The target is a YbjP/YqhG family protein from Mesorhizobium.

Target sequence: MKTLSGPLLALAALLSQPAWAGPAADAVGYFYAEGIGMEADESSRDRFTGPARAYLDASDRAFDEREEICLDFGLAVDGQDFDPTEIASTLELDEAANDGAAIVVARFTNFGQPREIEWTLVEENGAWKVADIANEAAGWRVSQFVCE

Starting minibinder sequence: MLTEEEERIYREFKLFVEYIRKRVSGYLVRLAERAEEVLEGLEEAESEEERRYYMRKIKRLHRAFRRRFGPEIEELALR

Backbone model:
């Protein structure tokens, strides 16, 4: 009876471990997978609350009523364009949640450029909703944006 | 009826929106989709009042897009 090498089996098991993301991280992960760019779409507005929702609503009104562009880049990727395969293969989500509030940090590369996006979420009616988004290294935070 | 300048603005903006759609840009595609609704509104307008309404929106959006994405629009206009 031959036995397989224990180190090889252990290494294979470590390489096959599932990626873990909490419920707040899952809400953020949407915007890096099937929901890339959806922060701009009204159909996803119920995923937002607080200052992030207020800004996105104001941005929609600016476009529709005044023909003005407030938000001109994707918040999740910090860019106007993206490589979904590169993002999917490099994405790491770190969640810190406490009593219905959470910070999720998304780290990835897009077109070879490293990105670190901080997501602030709150739990409302059993769903985690995005209240703020920031790229501190780039110097922006949605709660500080102004759109008239 | 559109003036010659209005026809030029309409054509430039339409070409830019088509350019964005062919390049498949994440967030920009969303803006292009919303702009297409306005372009369709002008193309489907049945009255001079509707035509004026949509042409005003197109003039403003053209200016806003030029400010944000000017090099691309200027290149198309020179063709």
């Amino acid at each position: 009876m031959k036995t397989l090498s224990g180190p090889l089996l252990a290494l294979a098991a470590l390489l096959s471990q599932p990626a873990w993301a909490g419920p707040a991280a899952d809400a953020v992960g949407y915007f890096y997978a099937e929901g890339i760019g959806m922060e701009a779409d009204e159909s996803s507005r119920d995923r937002f609350t607080g200052p992030a929702r207020a800004y996105l609503d104001a941005s929609d009104r600016a476009f529709d009523e005044r023909e003005e562009i407030c938000l001109d880049f994707g918040l999740a990727v910090d860019g106007q364009d993206f490589d979904p395969t590169e993002i999917a293969s490099t994405l790491e989500l770190d969640e810190a949640a406490n009593d219905g509030a959470a910070i999720v940090v998304a780290r990835f590369t897009n077109f070879g450029q490293p990105r670190e996006i901080e997501w602030t979420l709150v739990e409302e009616n059993g769903a985690w909703k995005v209240a703020d988004i920031a790229n501190e290294a780039a110097g922006w935070r949605v709660s500080q944006f102004v759109c008239e | 009826m559109l003036t010659e300048e209005e026809e030029r603005i309409y054509r430039e903006f339409k070409l830019f929106v088509e350019y964005i759609r062919k390049r498949v840009s994440g967030y920009l595609v969303r803006l292009a989709e919303r702009a297409e609704e306005v372009l369709e509104g002008l193309e489907e307008a049945e009255s001079e009042e509707e035509r004026r309404y949509y042409m005003r929106k197109i003039k403003r959006l053209h200016r806003a897009f030029r400010r944000r994405f000017g090099p691309e629009i200027e290149e198309l206009a020179l063709r």

All structures and effects on binding described here come from computation rather than experiment.

The first mutant of the starting design, the initial reference, combines G to K at position 26, R to F at position 34 and K to I at position 57. Binder loop residue G26 grazes target Q80 and F82, R34 (helix 2) forms salt bridges with target D60 and D64, and K57 (helix 3) forms one with target E67. The modelled interface deteriorates sharply, and no binding mode is reliably predicted. Removing positive charges from this acidic surface is a plausible cause, though no mutation is isolated.

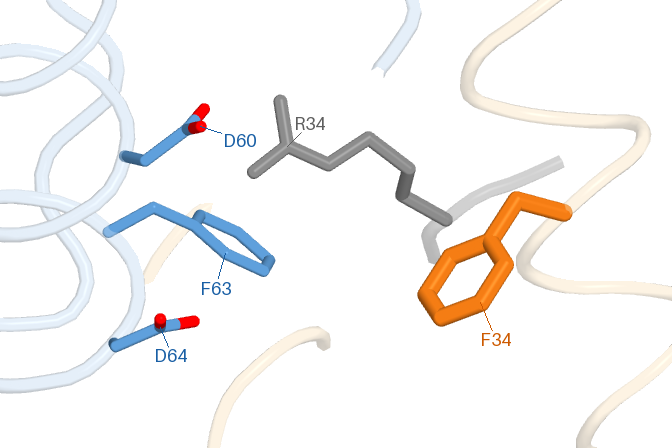
R to F at binder position 34 beside target D60, F63 and D64, with the old side chain gray, the new one orange and the target's residues blue. Throughout, dashed lines are the polar contacts of just the one model drawn; the text follows the consensus of the predictions, so the two can differ.

The next mutant changes V to S at position 24, which lightly touches target D81, and F to I at position 65, which rests on target I69. It is a much poorer predicted binder. S24 keeps the marginal contact, but I65 hardly reaches I69, and binder R68 stops packing there. Lost hydrophobic coverage may be responsible.

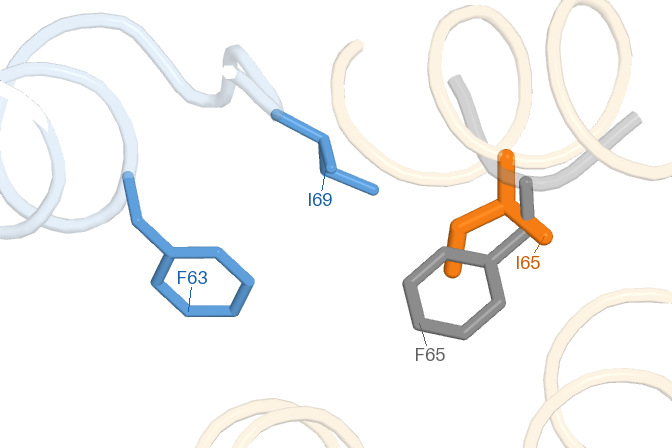
F to I at binder position 65, with target F63 and I69.

S to Q at position 25 is paired with R to Y at position 30. Binder S25 only brushes target Q80 and D81, while R30 lies against target A40. The pair is predicted to be beneficial and becomes the reference. Q25 hydrogen-bonds to target D81 and the F82 backbone and packs on F82, while the Y30 ring covers target G37, M38 and D41. Either broader contact could explain the gain.

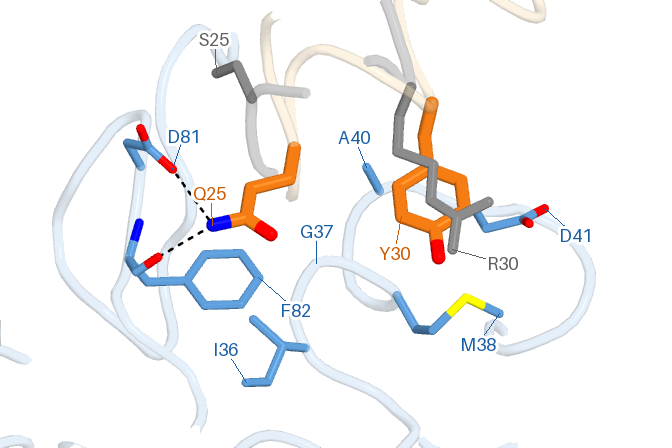
R to Y at binder position 30 and S to Q at position 25, with target G37, M38, D41, D81 and F82.

E to K at position 72 alters a helix 3 residue without stable target contacts. The modelled interface improves, and K72 is carried forward. The lysine lies against target Q80, and binder F69 gains contact with target I69 as binder L31 loses it. Reversing a negative charge near target D81 probably helps.

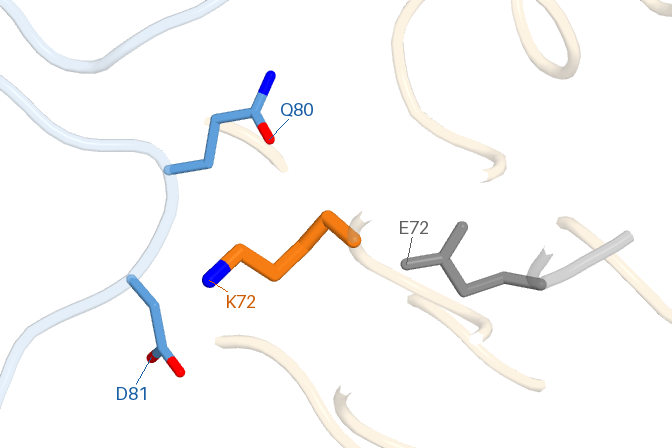
E to K at binder position 72 near target Q80 and D81, with the old binder laid onto the new pose.

A to G at position 35 removes a helix 2 methyl group at the edge of target F63. This mutant is predicted to bind far more weakly. The slight F63 contact persists, although binder F69 leaves target I69. These contacts hardly explain so large an effect; glycine may destabilize the helix.

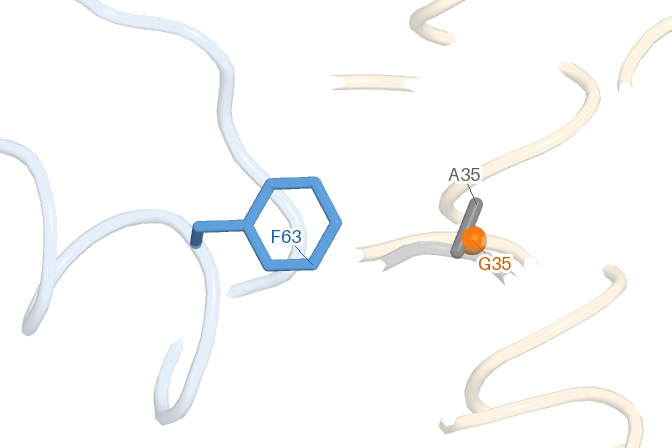
A to G at binder position 35, with target F63.

R to V at position 34 replaces the arginine that bridges target D60 and D64, hydrogen-bonds to the D60 backbone and lies on F63. The mutation is predicted to be strongly deleterious, leaving no dependable model of the complex. Valine has neither the reach nor the charge for these interactions, which suggests that R34 anchors the binder.

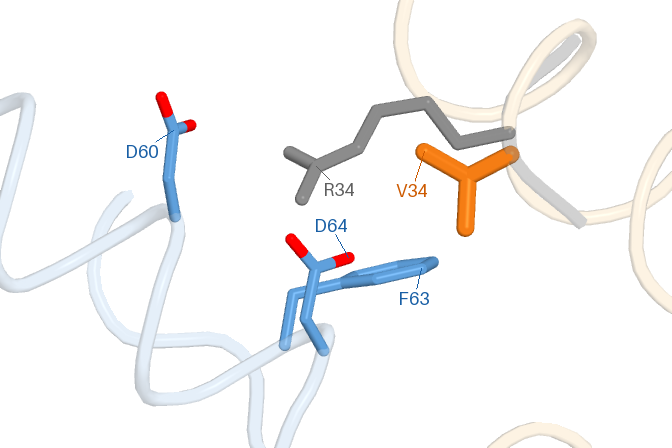
R to V at binder position 34, laid onto the reference pose, with target D60, F63 and D64.

A triple mutant carries Y to D at position 30, F to I at position 69 and R to Q at position 79. Binder Y30 covers target G37, M38, A40 and D41, F69 packs on target I69 and D72, and R79 skims target D81. The result is a poorer predicted binder. Binder D30 keeps only its packing on A40 and sits near the like-charged D41, the new isoleucine loses target D72, and Q79 makes no lasting contact. Repulsion and reduced packing may both contribute.

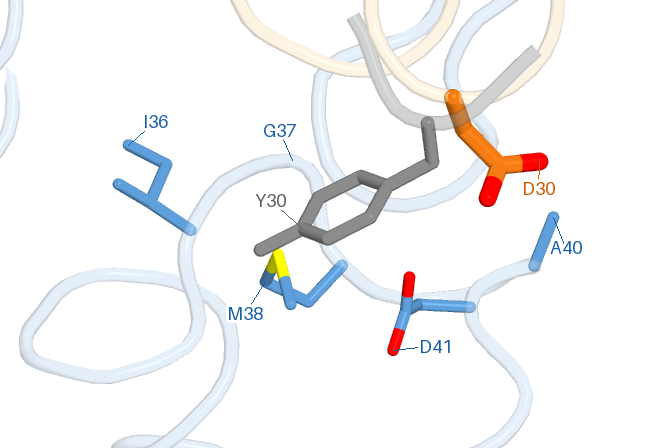
Y to D at binder position 30, with target G37, M38, A40 and D41.

Y to V at position 27 shrinks a helix 2 residue that contacts target A40 and L71 through G74 and hydrogen-bonds to the L71 backbone. The mutant is predicted to bind more tightly and becomes the reference. V27 gives up the hydrogen bond and D72 but keeps the other packing and adds target G37 and E39. A compact side chain apparently seats better here.

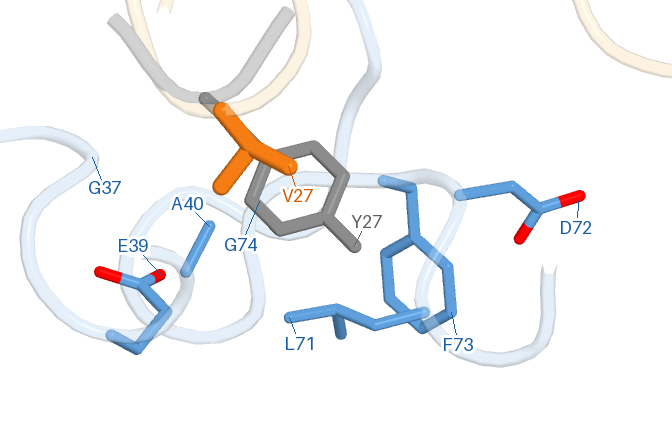
V replacing Y at binder position 27, with target G37, E39, A40 and L71 through G74.

L to A at position 78 trims a residue near the end of helix 3 that has no persistent target contact. The modelled interface deteriorates. A78 is also out of contact, but binder V27 loses target G37, E39 and A40, and binder E33 approaches the like-charged target D41. Despite new polar contacts elsewhere, an indirect shift in the binder seems to be costly.

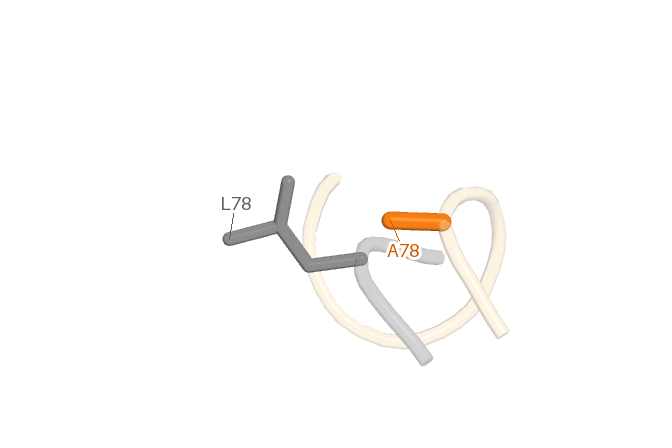
L to A at binder position 78, with no target residue close enough to draw.

L to E at position 31 accompanies A to L at position 64. The original residues pack on target F63 and I69, respectively. This combination is a far poorer predicted binder and docks differently, with a backbone hydrogen bond from E31 to target G37 and L64 against target I69 and D72. Added charge at one hydrophobic contact or added bulk at the other could displace the binder.

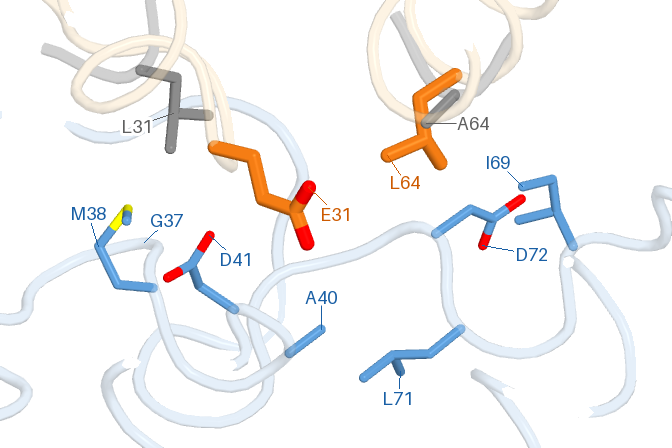
L to E at binder position 31 and A to L at position 64, with target G37, I69 and D72 and the old binder laid onto the new pose.

F to W at position 65 enlarges the ring that spans target F63 and I69. Predicted binding weakens greatly. W65 retains only I69, while binder A64 loses target I69 and binder F69 loses target D72. Together with the earlier isoleucine mutant, this suggests a site closely matched to phenylalanine.

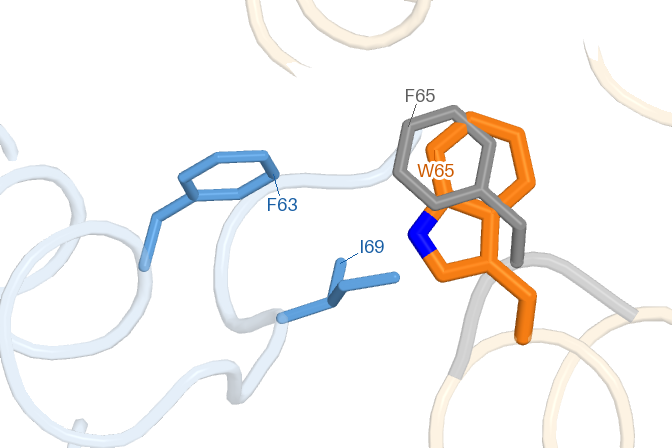
F to W at binder position 65, with target F63 and I69.

Another mutant has G to S at position 26 and R to K at position 34. Binder G26 lies loosely by target I36, G37 and F82, and R34 engages target D60, F63 and D64. The pair is predicted to be highly deleterious. K34 keeps F63 and the D64 salt bridge but loses D60, and the loop contacts around S26 rearrange. Charge alone may not substitute for arginine's branched hydrogen-bonding group, although S26 could share the blame.

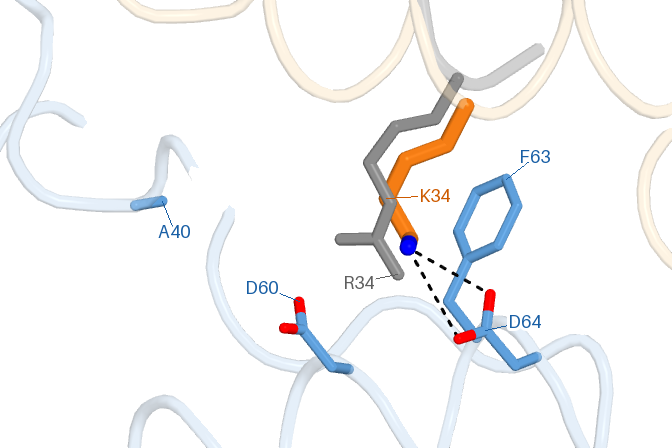
R to K at binder position 34, with target D60, F63 and D64.

L to I at position 76 reshapes a helix 3 residue that just reaches target D81. The mutant is predicted to bind more weakly. I76 has no regular contact, and binder V27 loses target E39, A40 and L71. As at position 78, the effect is probably indirect.

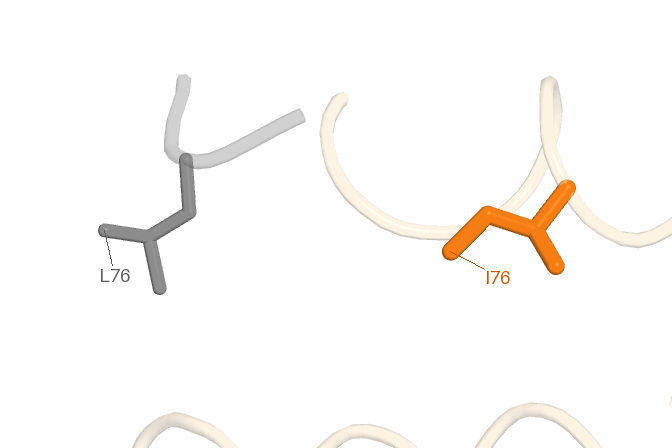
L to I at binder position 76, with the old binder laid onto the new pose and no target residue near enough to draw.

E to K at position 37, A to S at position 64 and R to K at position 68 are tested together. Binder E37 makes no steady contact, A64 touches target I69, and R68 packs on target I69, hydrogen-bonds to its backbone and forms a salt bridge with target D72. The modelled interface improves, and all three mutations enter the reference. S64 adds a hydrogen bond to the target E67 backbone, K68 keeps the packing and salt bridge but not the I69 hydrogen bond, and K37 remains out of contact. The new bond or the greater positive charge may account for the gain.

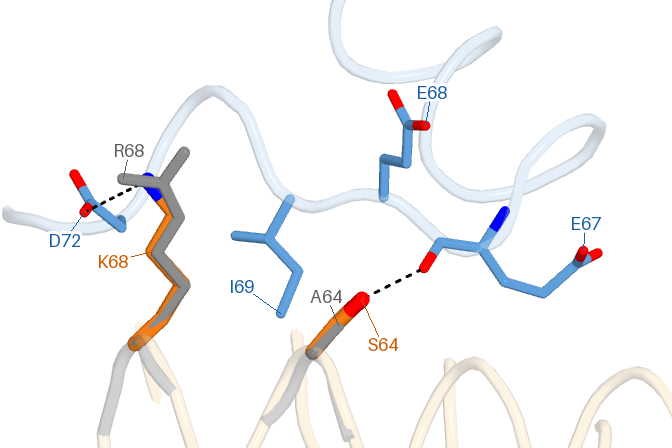
R to K at binder position 68 and A to S at position 64, with target E67, I69 and D72.

L to A at position 28, which packs on target Q80, is combined with R to L at position 79, which grazes target D81. The pair is predicted to be neutral, so the reference stands. Neither new residue holds a contact, but binder R34 gains a salt bridge with target E42, possibly offsetting the losses.

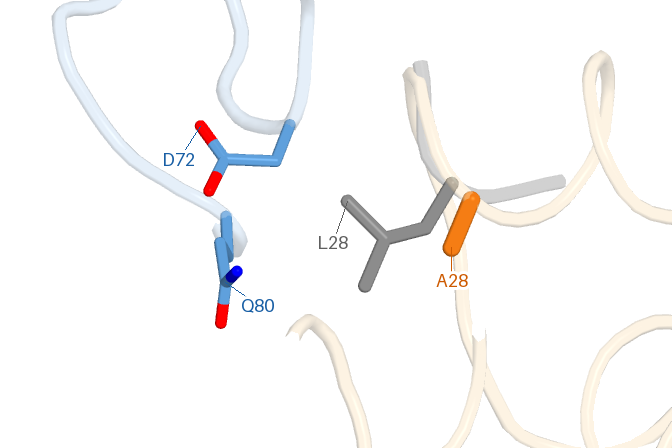
L to A at binder position 28, with target D72 and Q80.

Q to H at position 25 comes with K to N at position 57. Binder Q25 hydrogen-bonds to the target F82 backbone and packs on F82 and P84, while K57 pairs with target E67 and hydrogen-bonds to the D64 backbone. This is a much poorer predicted binder. H25 and N57 merely pack on F82 and E67, respectively, so the lost polar interactions are a likely cause.

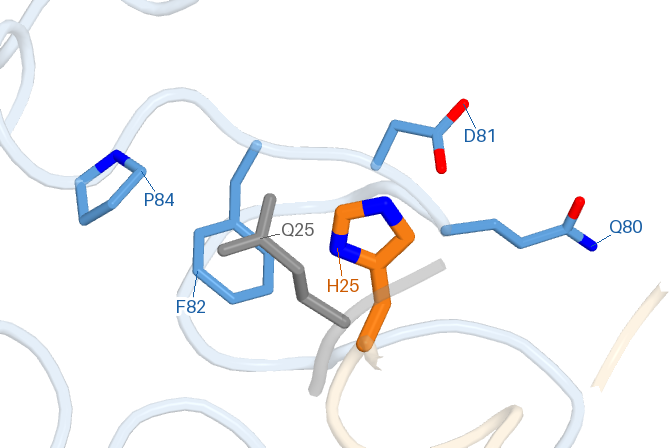
Q to H at binder position 25, with target Q80, D81, F82 and P84.

A further mutant changes Q to Y at position 25, Y to F at position 30 and R to W at position 60. Binder Q25 bonds to the target F82 backbone, Y30 covers target G37, M38 and D41, and R60 forms a salt bridge with target E67. The modelled interface deteriorates markedly. F30 preserves the ring's contacts, whereas Y25 and W60 pack without the hydrogen bond and salt bridge. Those losses seem the likelier explanation.

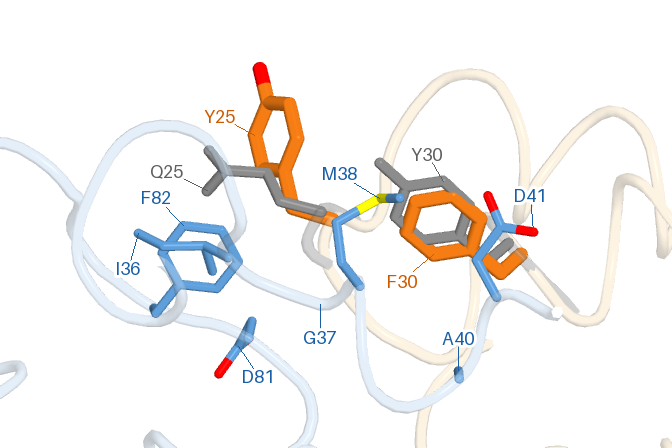
Y to F at binder position 30 and Q to Y at position 25, with target G37, M38, D41 and F82.

L to A at position 28 is then tested alone, shortening the side chain that meets target Q80. Predicted binding is essentially unchanged, and L28 stays. A28 loses the contact while neighboring contacts shift, suggesting that this packing contributes little.

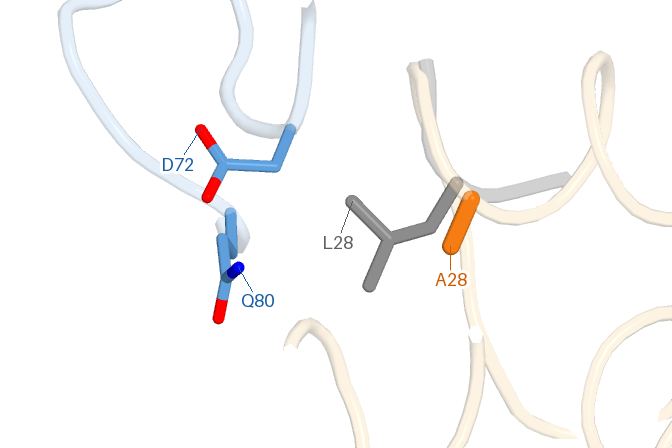
L to A alone at binder position 28, with target D72 and Q80.

The best design is therefore the reference carrying Q25, V27, Y30, K37, S64, K68 and K72. It is a far better predicted binder than the start, and its interface is modelled with confidence.

Final sequence: MLTEEEERIYREFKLFVEYIRKRVQGVLVYLAERAEKVLEGLEEAESEEERRYYMRKIKRLHRSFRRKFGPKIEELALR

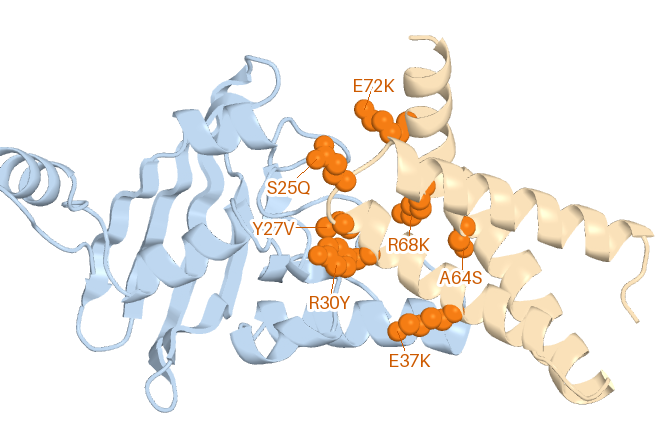
The final complex, with the target pale blue, the binder pale orange and side chains that differ from the start as orange spheres.

Overall, the predictions favor a binder that meets this target's acidic residues with positive charge: arginine at position 34 for target D60 and D64, basic residues at 57 and 60 for target E67, and lysines at 68 and 72 near target D72 and D81. They favor close hydrophobic packing on target F63 and I69 through binder L31, F65 and F69, with a small residue such as serine at 64. Binder position 27 suits compact valine, 30 an aromatic ring over target G37 and M38, and 25 a glutamine that bonds to the target F82 backbone, while 28 tolerates alanine. Several of these preferences rest on combined mutations. The models argue against replacing binder R34, resizing F65, placing acids at 30 or 31, introducing glycine at 35, or assuming that L76 and L78 are free to change because they make little contact.